The starting design is a 79-residue helical minibinder that rests mainly its third helix against loops and a short helix of its target, contactin-associated protein like 5-1-like from Asterias. Every structure and outcome here is a computed prediction, not a laboratory measurement.

The target, possibly a single domain of the protein: MTNIPPTISGQVIAVDSDPYDVNINYSIPMEQITSLIDQSTKCYQILTAECKNAKIYDGENQLAWWVSRDGARMPNWGGATTIKGCFCYATDNCVSGNRCNCGANVRASDGGRMDDRTKLPVSALHFGSAAPPKEMSYRIENLMCYTQVP

The starting binder: SEAEERIAAFAEGLAKANPRIAKDPEFLERLVLSLQKSYEENGRLSPEKAEEIIRRLLKRSKKDDPKTLAEAFRILRSQ

The predicted pose of the binder on its target:
Amino acid sequence: MTNIPPTISGQVIAVDSDPYDVNINYSIPMEQITSLIDQSTKCYQILTAECKNAKIYDGENQLAWWVSRDGARMPNWGGATTIKGCFCYATDNCVSGNRCNCGANVRASDGGRMDDRTKLPVSALHFGSAAPPKEMSYRIENLMCYTQVP
Amino acid sequence: SEAEERIAAFAEGLAKANPRIAKDPEFLERLVLSLQKSYEENGRLSPEKAEEIIRRLLKRSKKDDPKTLAEAFRILRSQ
Repeated sequence: MTNIPPTISGQVIAVDSDPYDVNINYSIPMEQITSLIDQSTKCYQILTAECKNAKIYDGENQLAWWVSRDGARMPNWGGATTIKGCFCYATDNCVSGNRCNCGANVRASDGGRMDDRTKLPVSALHFGSAAPPKEMSYRIENLMCYTQVP
Repeated sequence: SEAEERIAAFAEGLAKANPRIAKDPEFLERLVLSLQKSYEENGRLSPEKAEEIIRRLLKRSKKDDPKTLAEAFRILRSQ
């Protein structure tokens, strides 16, 4: 098992502008990360958002997203890249019946494991409507890769 | 892990037994993710929680007819 931390790994960072864009930098070159992923049987990375009144999806309109290693805007926030929504939507478990928990006037959380080796690691984040007085913060964790499935 | 292998085997068994499920990859992804999440939260995959998850996902995809439910629960119990 190998982990590759982004430079901000584990930090809780507040979104303070609309729009907000941030590149996610890693301690080794992307070419080396890609090689590791290609040699691995599984990889995952965890991305978490904490929110109040700030939305990731507003209906079908995506307001926040992560960017794949090759620059694609990704439709999921946790879960599977084939499912347009947050992890709670992928597991049919959103508190509001929407695509995400985020967006209500109560504190909520969205995110979780993402495991599509063709899209990892996260290279950037975008938030389109999350600045104060709305509340949004995010935490991104290490890319985790392993070659052994027993 | 053993739990991940059992969850994958269940999803594969269900897809093999039910063509409507086999041709719905989004359903299968939701199923695997939901069962994995339940295992991670509880340290085990309880039959009661697994059945709740299966019923909810079948209902969401409009595959919750009695035959499909019975088939899914039978395959779950064989795991």

Along binder helix 3, Glu26 touches target Ile83, Glu29 hydrogen-bonds to target Thr82, and Arg30 lies across target Ile83, Tyr89 and Ala90. Binder Leu33, Ser34 and Lys37 meet target Gly79, Thr91 and Phe87, respectively. From helix 4, Arg56 and Arg60 form salt bridges with target Asp92, while binder Glu4 and Glu40 pair with target Lys42 and Arg113. All swaps are in the binder, each made on the running best.

Arg30Tyr + Ser34Arg underperforms the starting design in silico. It removes the arginine that hydrogen-bonds to the backbone of target Tyr89 and Ala90, and puts a long side chain beside target Thr91. No reliable pose emerges, so lost bonds and crowding are only possible explanations.

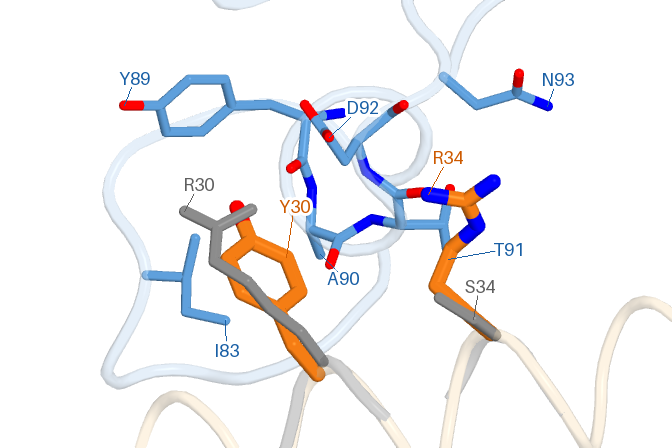
Arg30Tyr + Ser34Arg near target Tyr89, Ala90 and Thr91, with old side chains gray, new ones orange and target residues blue. Here and below, any dashes link polar atoms that lie close in one sampled model; the discussion ignores those that don't recur across predictions.

Glu26Val + Glu29Ala is computed to be unfavorable. Alanine cannot reproduce the glutamate's hydrogen bond to target Thr82, and valine apparently does not compensate, despite having hydrophobic target Ile83 nearby.

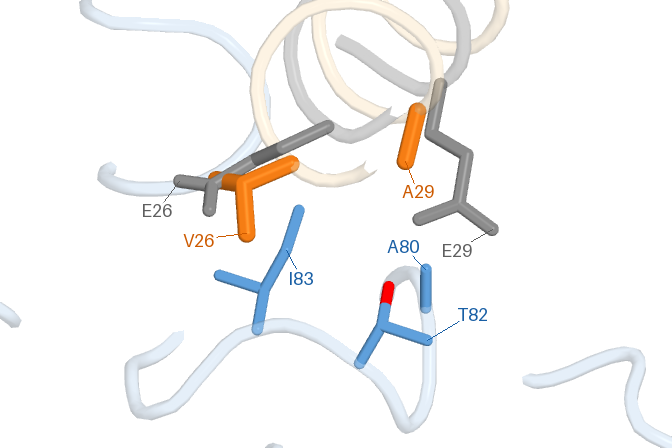
Glu26Val + Glu29Ala beside target Ala80, Thr82 and Ile83.

With Glu26Lys + Arg30Lys, the modelled interface deteriorates. Both original residues lean on target Ile83. The cause could be the reversed charge at 26, or lysine's inability to match arginine's spread of hydrogen-bond donors at 30.

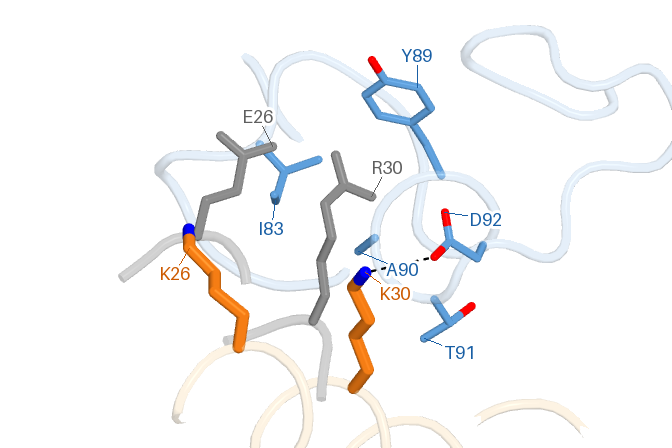
Glu26Lys + Arg30Lys with target Ile83, Tyr89 and Ala90.

Ser34Ala + Lys37Val is predicted to be damaging. Alanine drops the hydroxyl beside target Thr91, and valine may be too short to reach target Phe87 as lysine does.

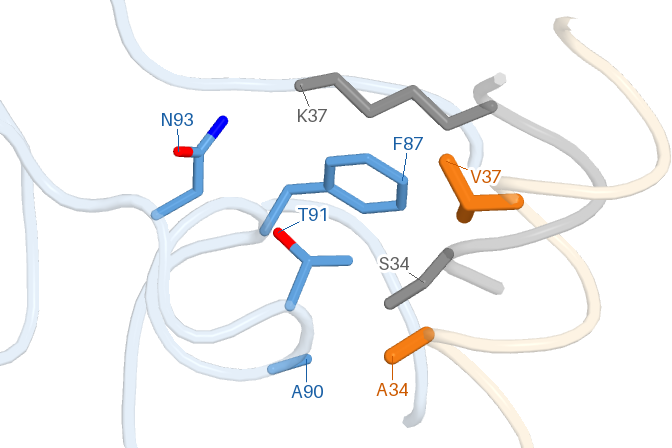
Ser34Ala + Lys37Val near target Phe87, Thr91 and Asn93.

Ser34Thr outperforms the starting design in silico and becomes the running best. Threonine keeps the hydroxyl and adds a methyl group, touching target Asp92 as well as Thr91. Binder Glu26 gains hydrogen bonds to target Tyr89 and the Lys84 backbone, and binder Arg30 gains a salt bridge with target Asp92. In exchange, the binder loses the links from Glu4 to target Lys42, from Arg30 to the target's Ala90 backbone, and from Lys37 to target Phe87. The extra bulk seems to settle the helix into a better position.

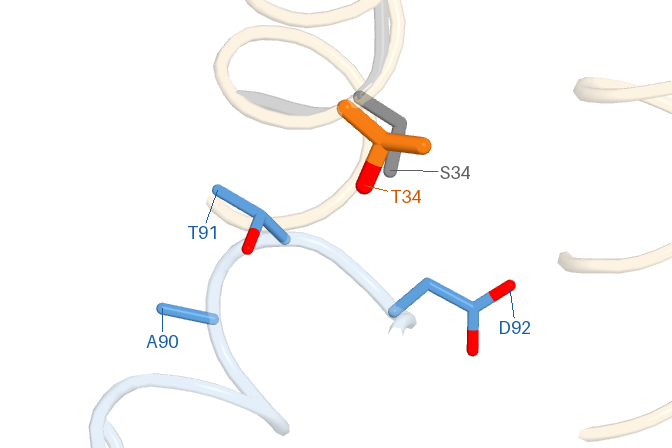
Ser34Thr against target Ala90, Thr91 and Asp92.

Glu26Met + Arg30Gln is computed to be strongly unfavorable. In the running best, these positions form salt bridges with target Arg99 and Asp92, respectively. Neutral replacements can keep neither, which may be why the binder has no clear placement.

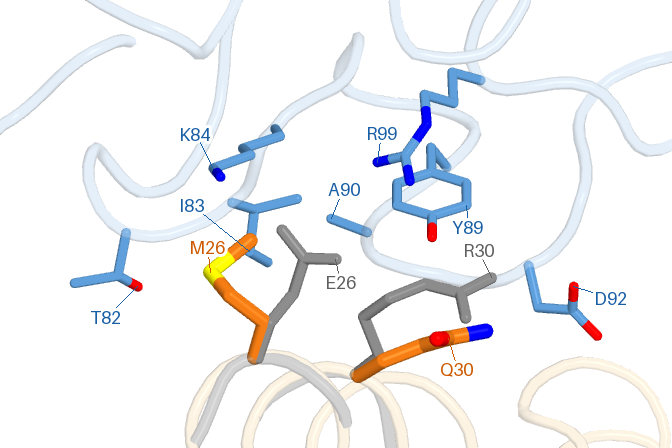
Glu26Met + Arg30Gln among target Ile83, Tyr89, Asp92 and Arg99.

With Lys37His + Arg60Gln, the modelled interface improves, and both swaps are carried forward. Histidine retains lysine's contact with target Thr91 and adds a hydrogen bond to target Asn93. Glutamine trades the salt bridge to target Asp92 for a hydrogen bond, plausibly affordable because binder Arg30 and Arg56 still meet that charge. Either swap, or both, could account for the gain.

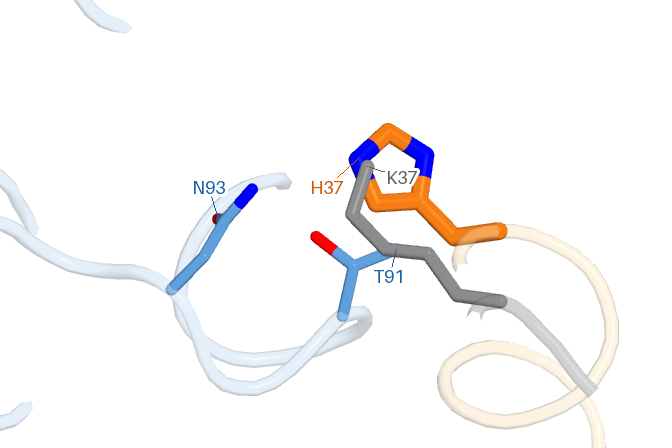
Lys37His beside target Thr91 and Asn93.

Glu26Ser underperforms the new running best by a wide margin in silico. Glutamate rests on target Ile83 while hydrogen-bonding to target Tyr89 and the Lys84 backbone. Serine is polar too, but probably too short to span that distance.

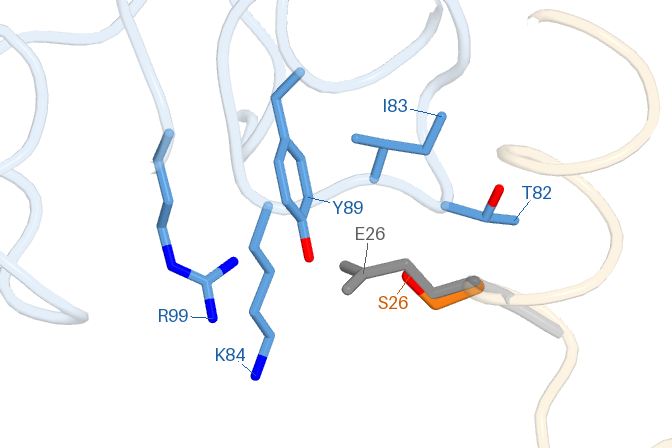
Glu26Ser near target Ile83, Lys84 and Tyr89.

Glu26Val + Arg30Trp is predicted to be severely damaging. Hydrophobic side chains might look suited to target Ile83 and Tyr89, but these give up the glutamate's hydrogen bonds and the arginine's salt bridge to target Asp92. The patch appears to need polar tips as well as carbon surface.

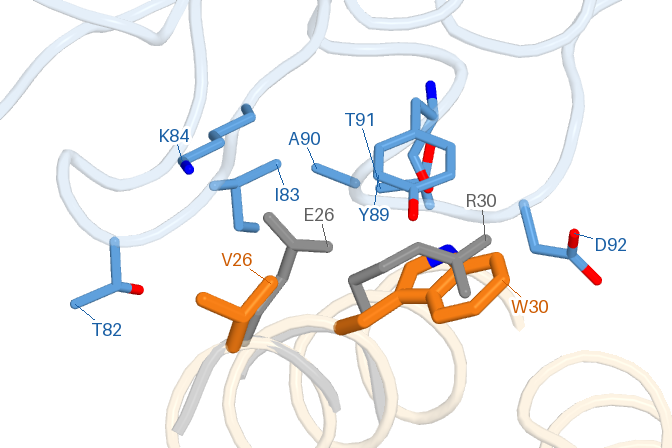
Glu26Val + Arg30Trp with target Ile83, Tyr89 and Asp92.

Glu26His makes the modelled interface deteriorate sharply. Histidine can hydrogen-bond, but its rigid ring lacks the negative charge and likely cannot meet target Tyr89 and the Lys84 backbone as a flexible glutamate does.

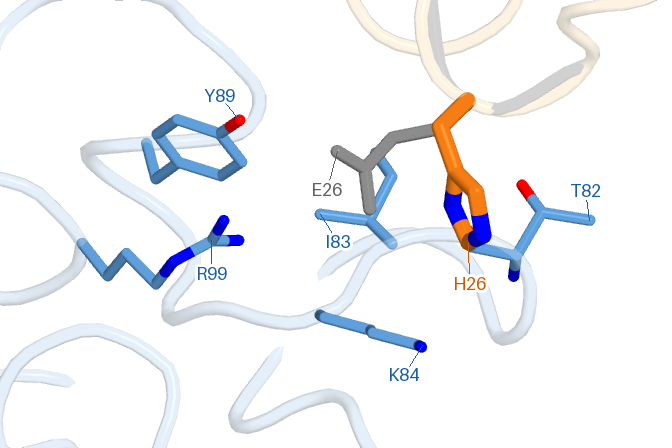
Glu26His beside target Lys84, Tyr89 and Arg99.

Arg56Gln is computed to be highly unfavorable, leaving no dependable pose. The swap removes a salt bridge to target Asp92. The same substitution at binder position 60 is part of the running best, so either 56 is the better-placed charge or helix 4 cannot spare both.

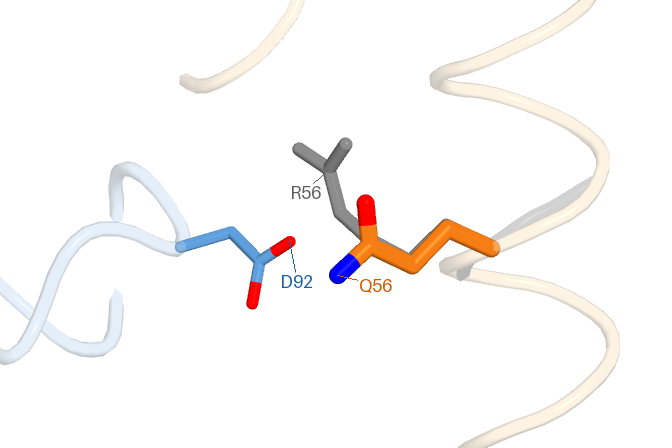
Arg56Gln next to target Asp92.

Arg30Met + Thr34Asn heavily underperforms in silico. Methionine offers a long side chain but no charge for target Asp92. Binder Thr34, which in the running best hydrogen-bonds to the target's Ala90 backbone and touches its Thr91 and Asp92, gives way to a longer amide that may fit poorly.

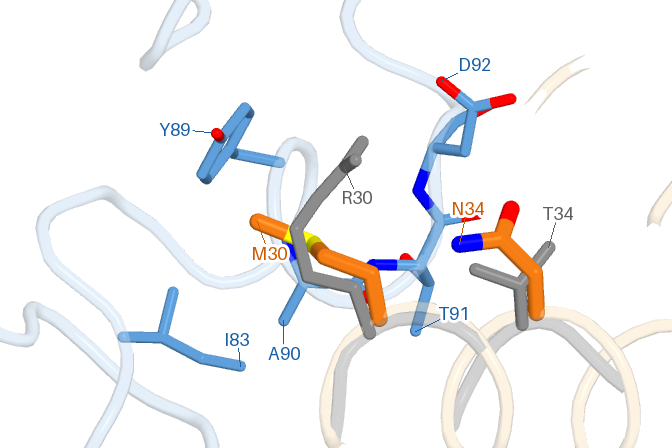
Arg30Met + Thr34Asn near target Tyr89, Ala90, Thr91 and Asp92.

Arg30Gly + Arg56Gln is predicted to be very damaging. Target Asp92 loses its remaining salt-bridge partners on the binder. Glycine also offers no side chain to target Ile83 and Tyr89, and may loosen the helix.

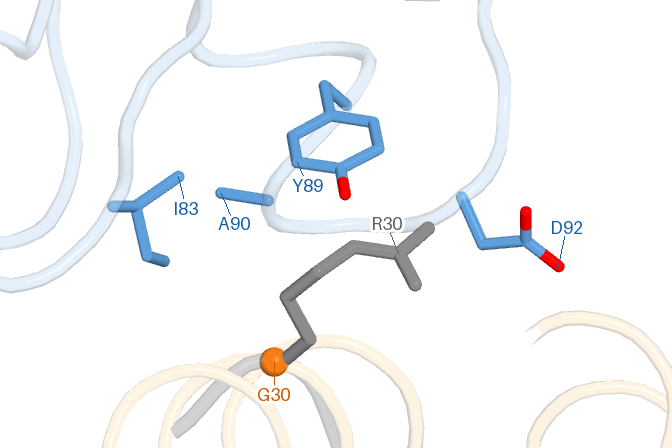
Arg30Gly with target Ile83, Tyr89 and Asp92.

Ala3Val + Glu29Ser is predicted to be highly advantageous, and both swaps join the running best. Beforehand, binder Glu29 lies against target Ala80 and Ile83, without its original hydrogen bond to target Thr82. Serine restores that bond and still touches Ile83, while binder Pro25 and Glu26 now also meet Thr82. A shorter side chain may let the helix nestle closer. Binder position 3 makes no persistent target contact before or after, so contacts cannot explain any part valine plays, and neither swap is tested alone.

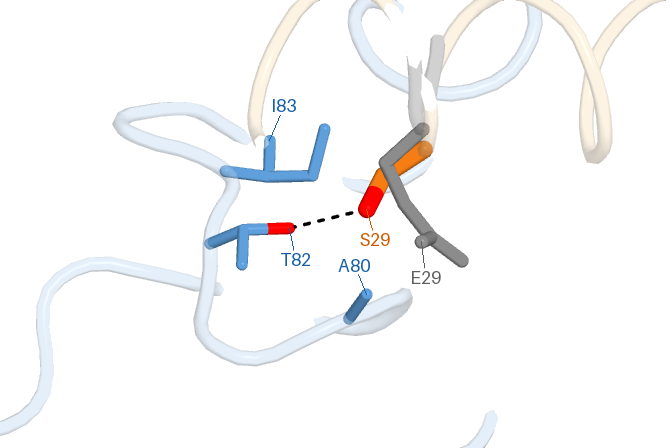
Glu29Ser beside target Ala80, Thr82 and Ile83.

With Leu33Val, the modelled interface deteriorates greatly. Leucine covers target Gly79 and Ala90, small residues that leave room for a hydrophobic partner. Valine is shorter and less comfortable in a helix, so it may leave that space unfilled.

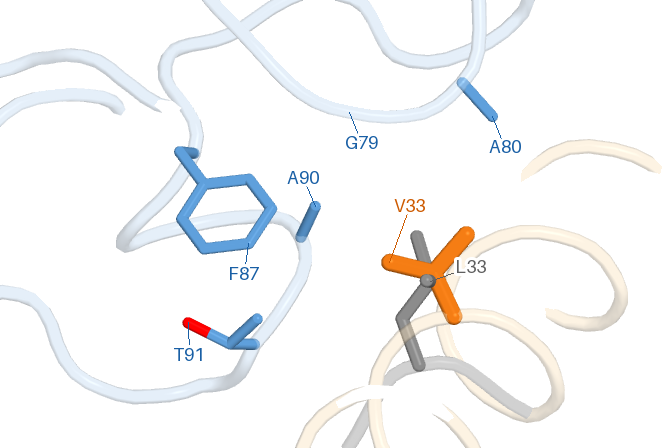
Leu33Val near target Gly79, Phe87 and Ala90.

Glu26Arg + Ser29Gly is computed to be strongly unfavorable. Arginine puts hydrogen-bond donors where glutamate accepts a bond from the target's Lys84 backbone, and glycine removes the hydroxyl that engages target Thr82. Either could unseat this end of the helix.

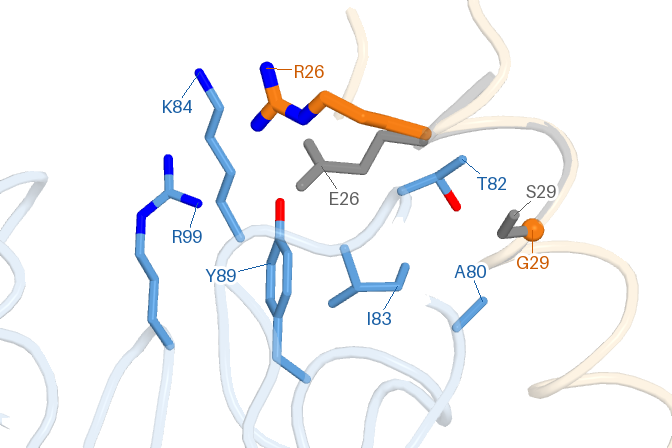
Glu26Arg + Ser29Gly among target Thr82, Ile83, Lys84 and Arg99.

Glu26Asp + Arg30Leu underperforms severely in silico. Aspartate keeps the charge but may fall short of the target's Lys84 backbone, while leucine cannot pair with target Asp92. Whether aspartate alone would be tolerated remains open.

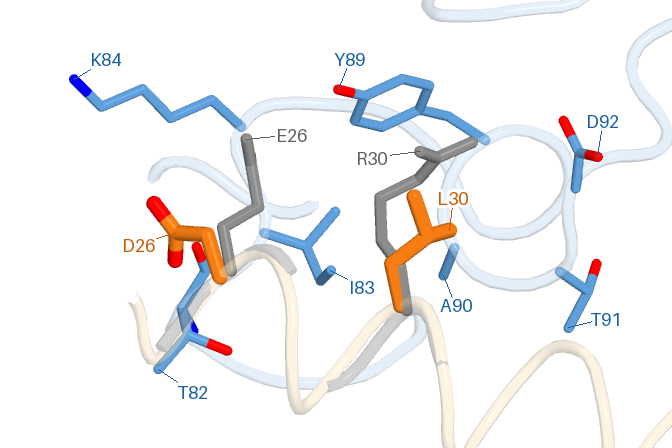
Glu26Asp + Arg30Leu with target Lys84, Tyr89 and Asp92.

Glu26Val + Arg56His is predicted to be highly damaging. Valine cannot keep the hydrogen bond to the target's Lys84 backbone, and histidine, shorter than arginine and mostly neutral, is probably a poor partner for target Asp92.

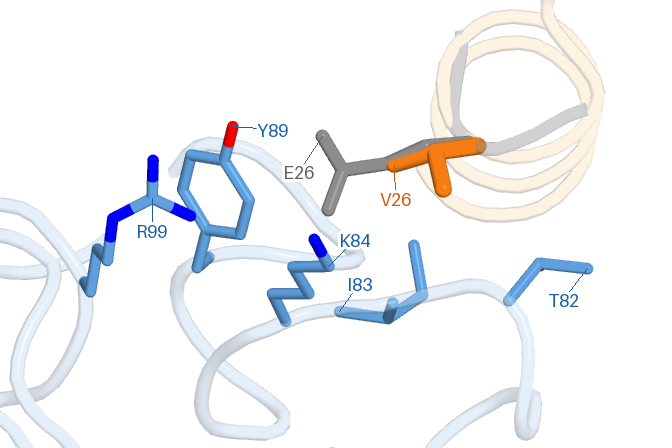
Glu26Val near target Ile83, Lys84 and Tyr89.

The overall best design carries Ala3Val + Glu29Ser + Ser34Thr + Lys37His + Arg60Gln. It far outperforms the start in silico, and its interface is predicted with confidence.

Its sequence: SEVEERIAAFAEGLAKANPRIAKDPEFLSRLVLTLQHSYEENGRLSPEKAEEIIRRLLKQSKKDDPKTLAEAFRILRSQ

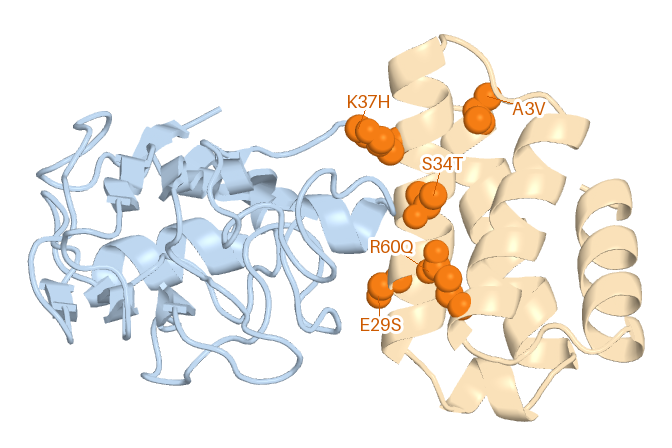
The whole final complex, with the target pale blue, the binder pale orange and side chains that differ from the start as orange spheres.

Against this target, the predictions favor a helix whose long side chains lie on target Ile83 and Tyr89 and end in well-placed polar groups. That means binder Glu26 reaching the target's Lys84 backbone, and binder Arg30 linking the target's Tyr89 backbone and Asp92. They also favor binder Arg56 as another positive partner for Asp92, and a full-length leucine at 33 over target Gly79 and Ala90.

Around those anchors, the favored binder residues are uncharged hydrogen bonders: Thr34 at the target's Ala90 backbone, Ser29 at target Thr82, His37 at target Asn93 and Gln60 at target Asp92, though only threonine's benefit is isolated. The changes to avoid are replacing Glu26, neutralizing Arg56 and shortening Leu33. Replacing Arg30 also looks risky, since every design that does so underperforms, albeit always alongside another swap.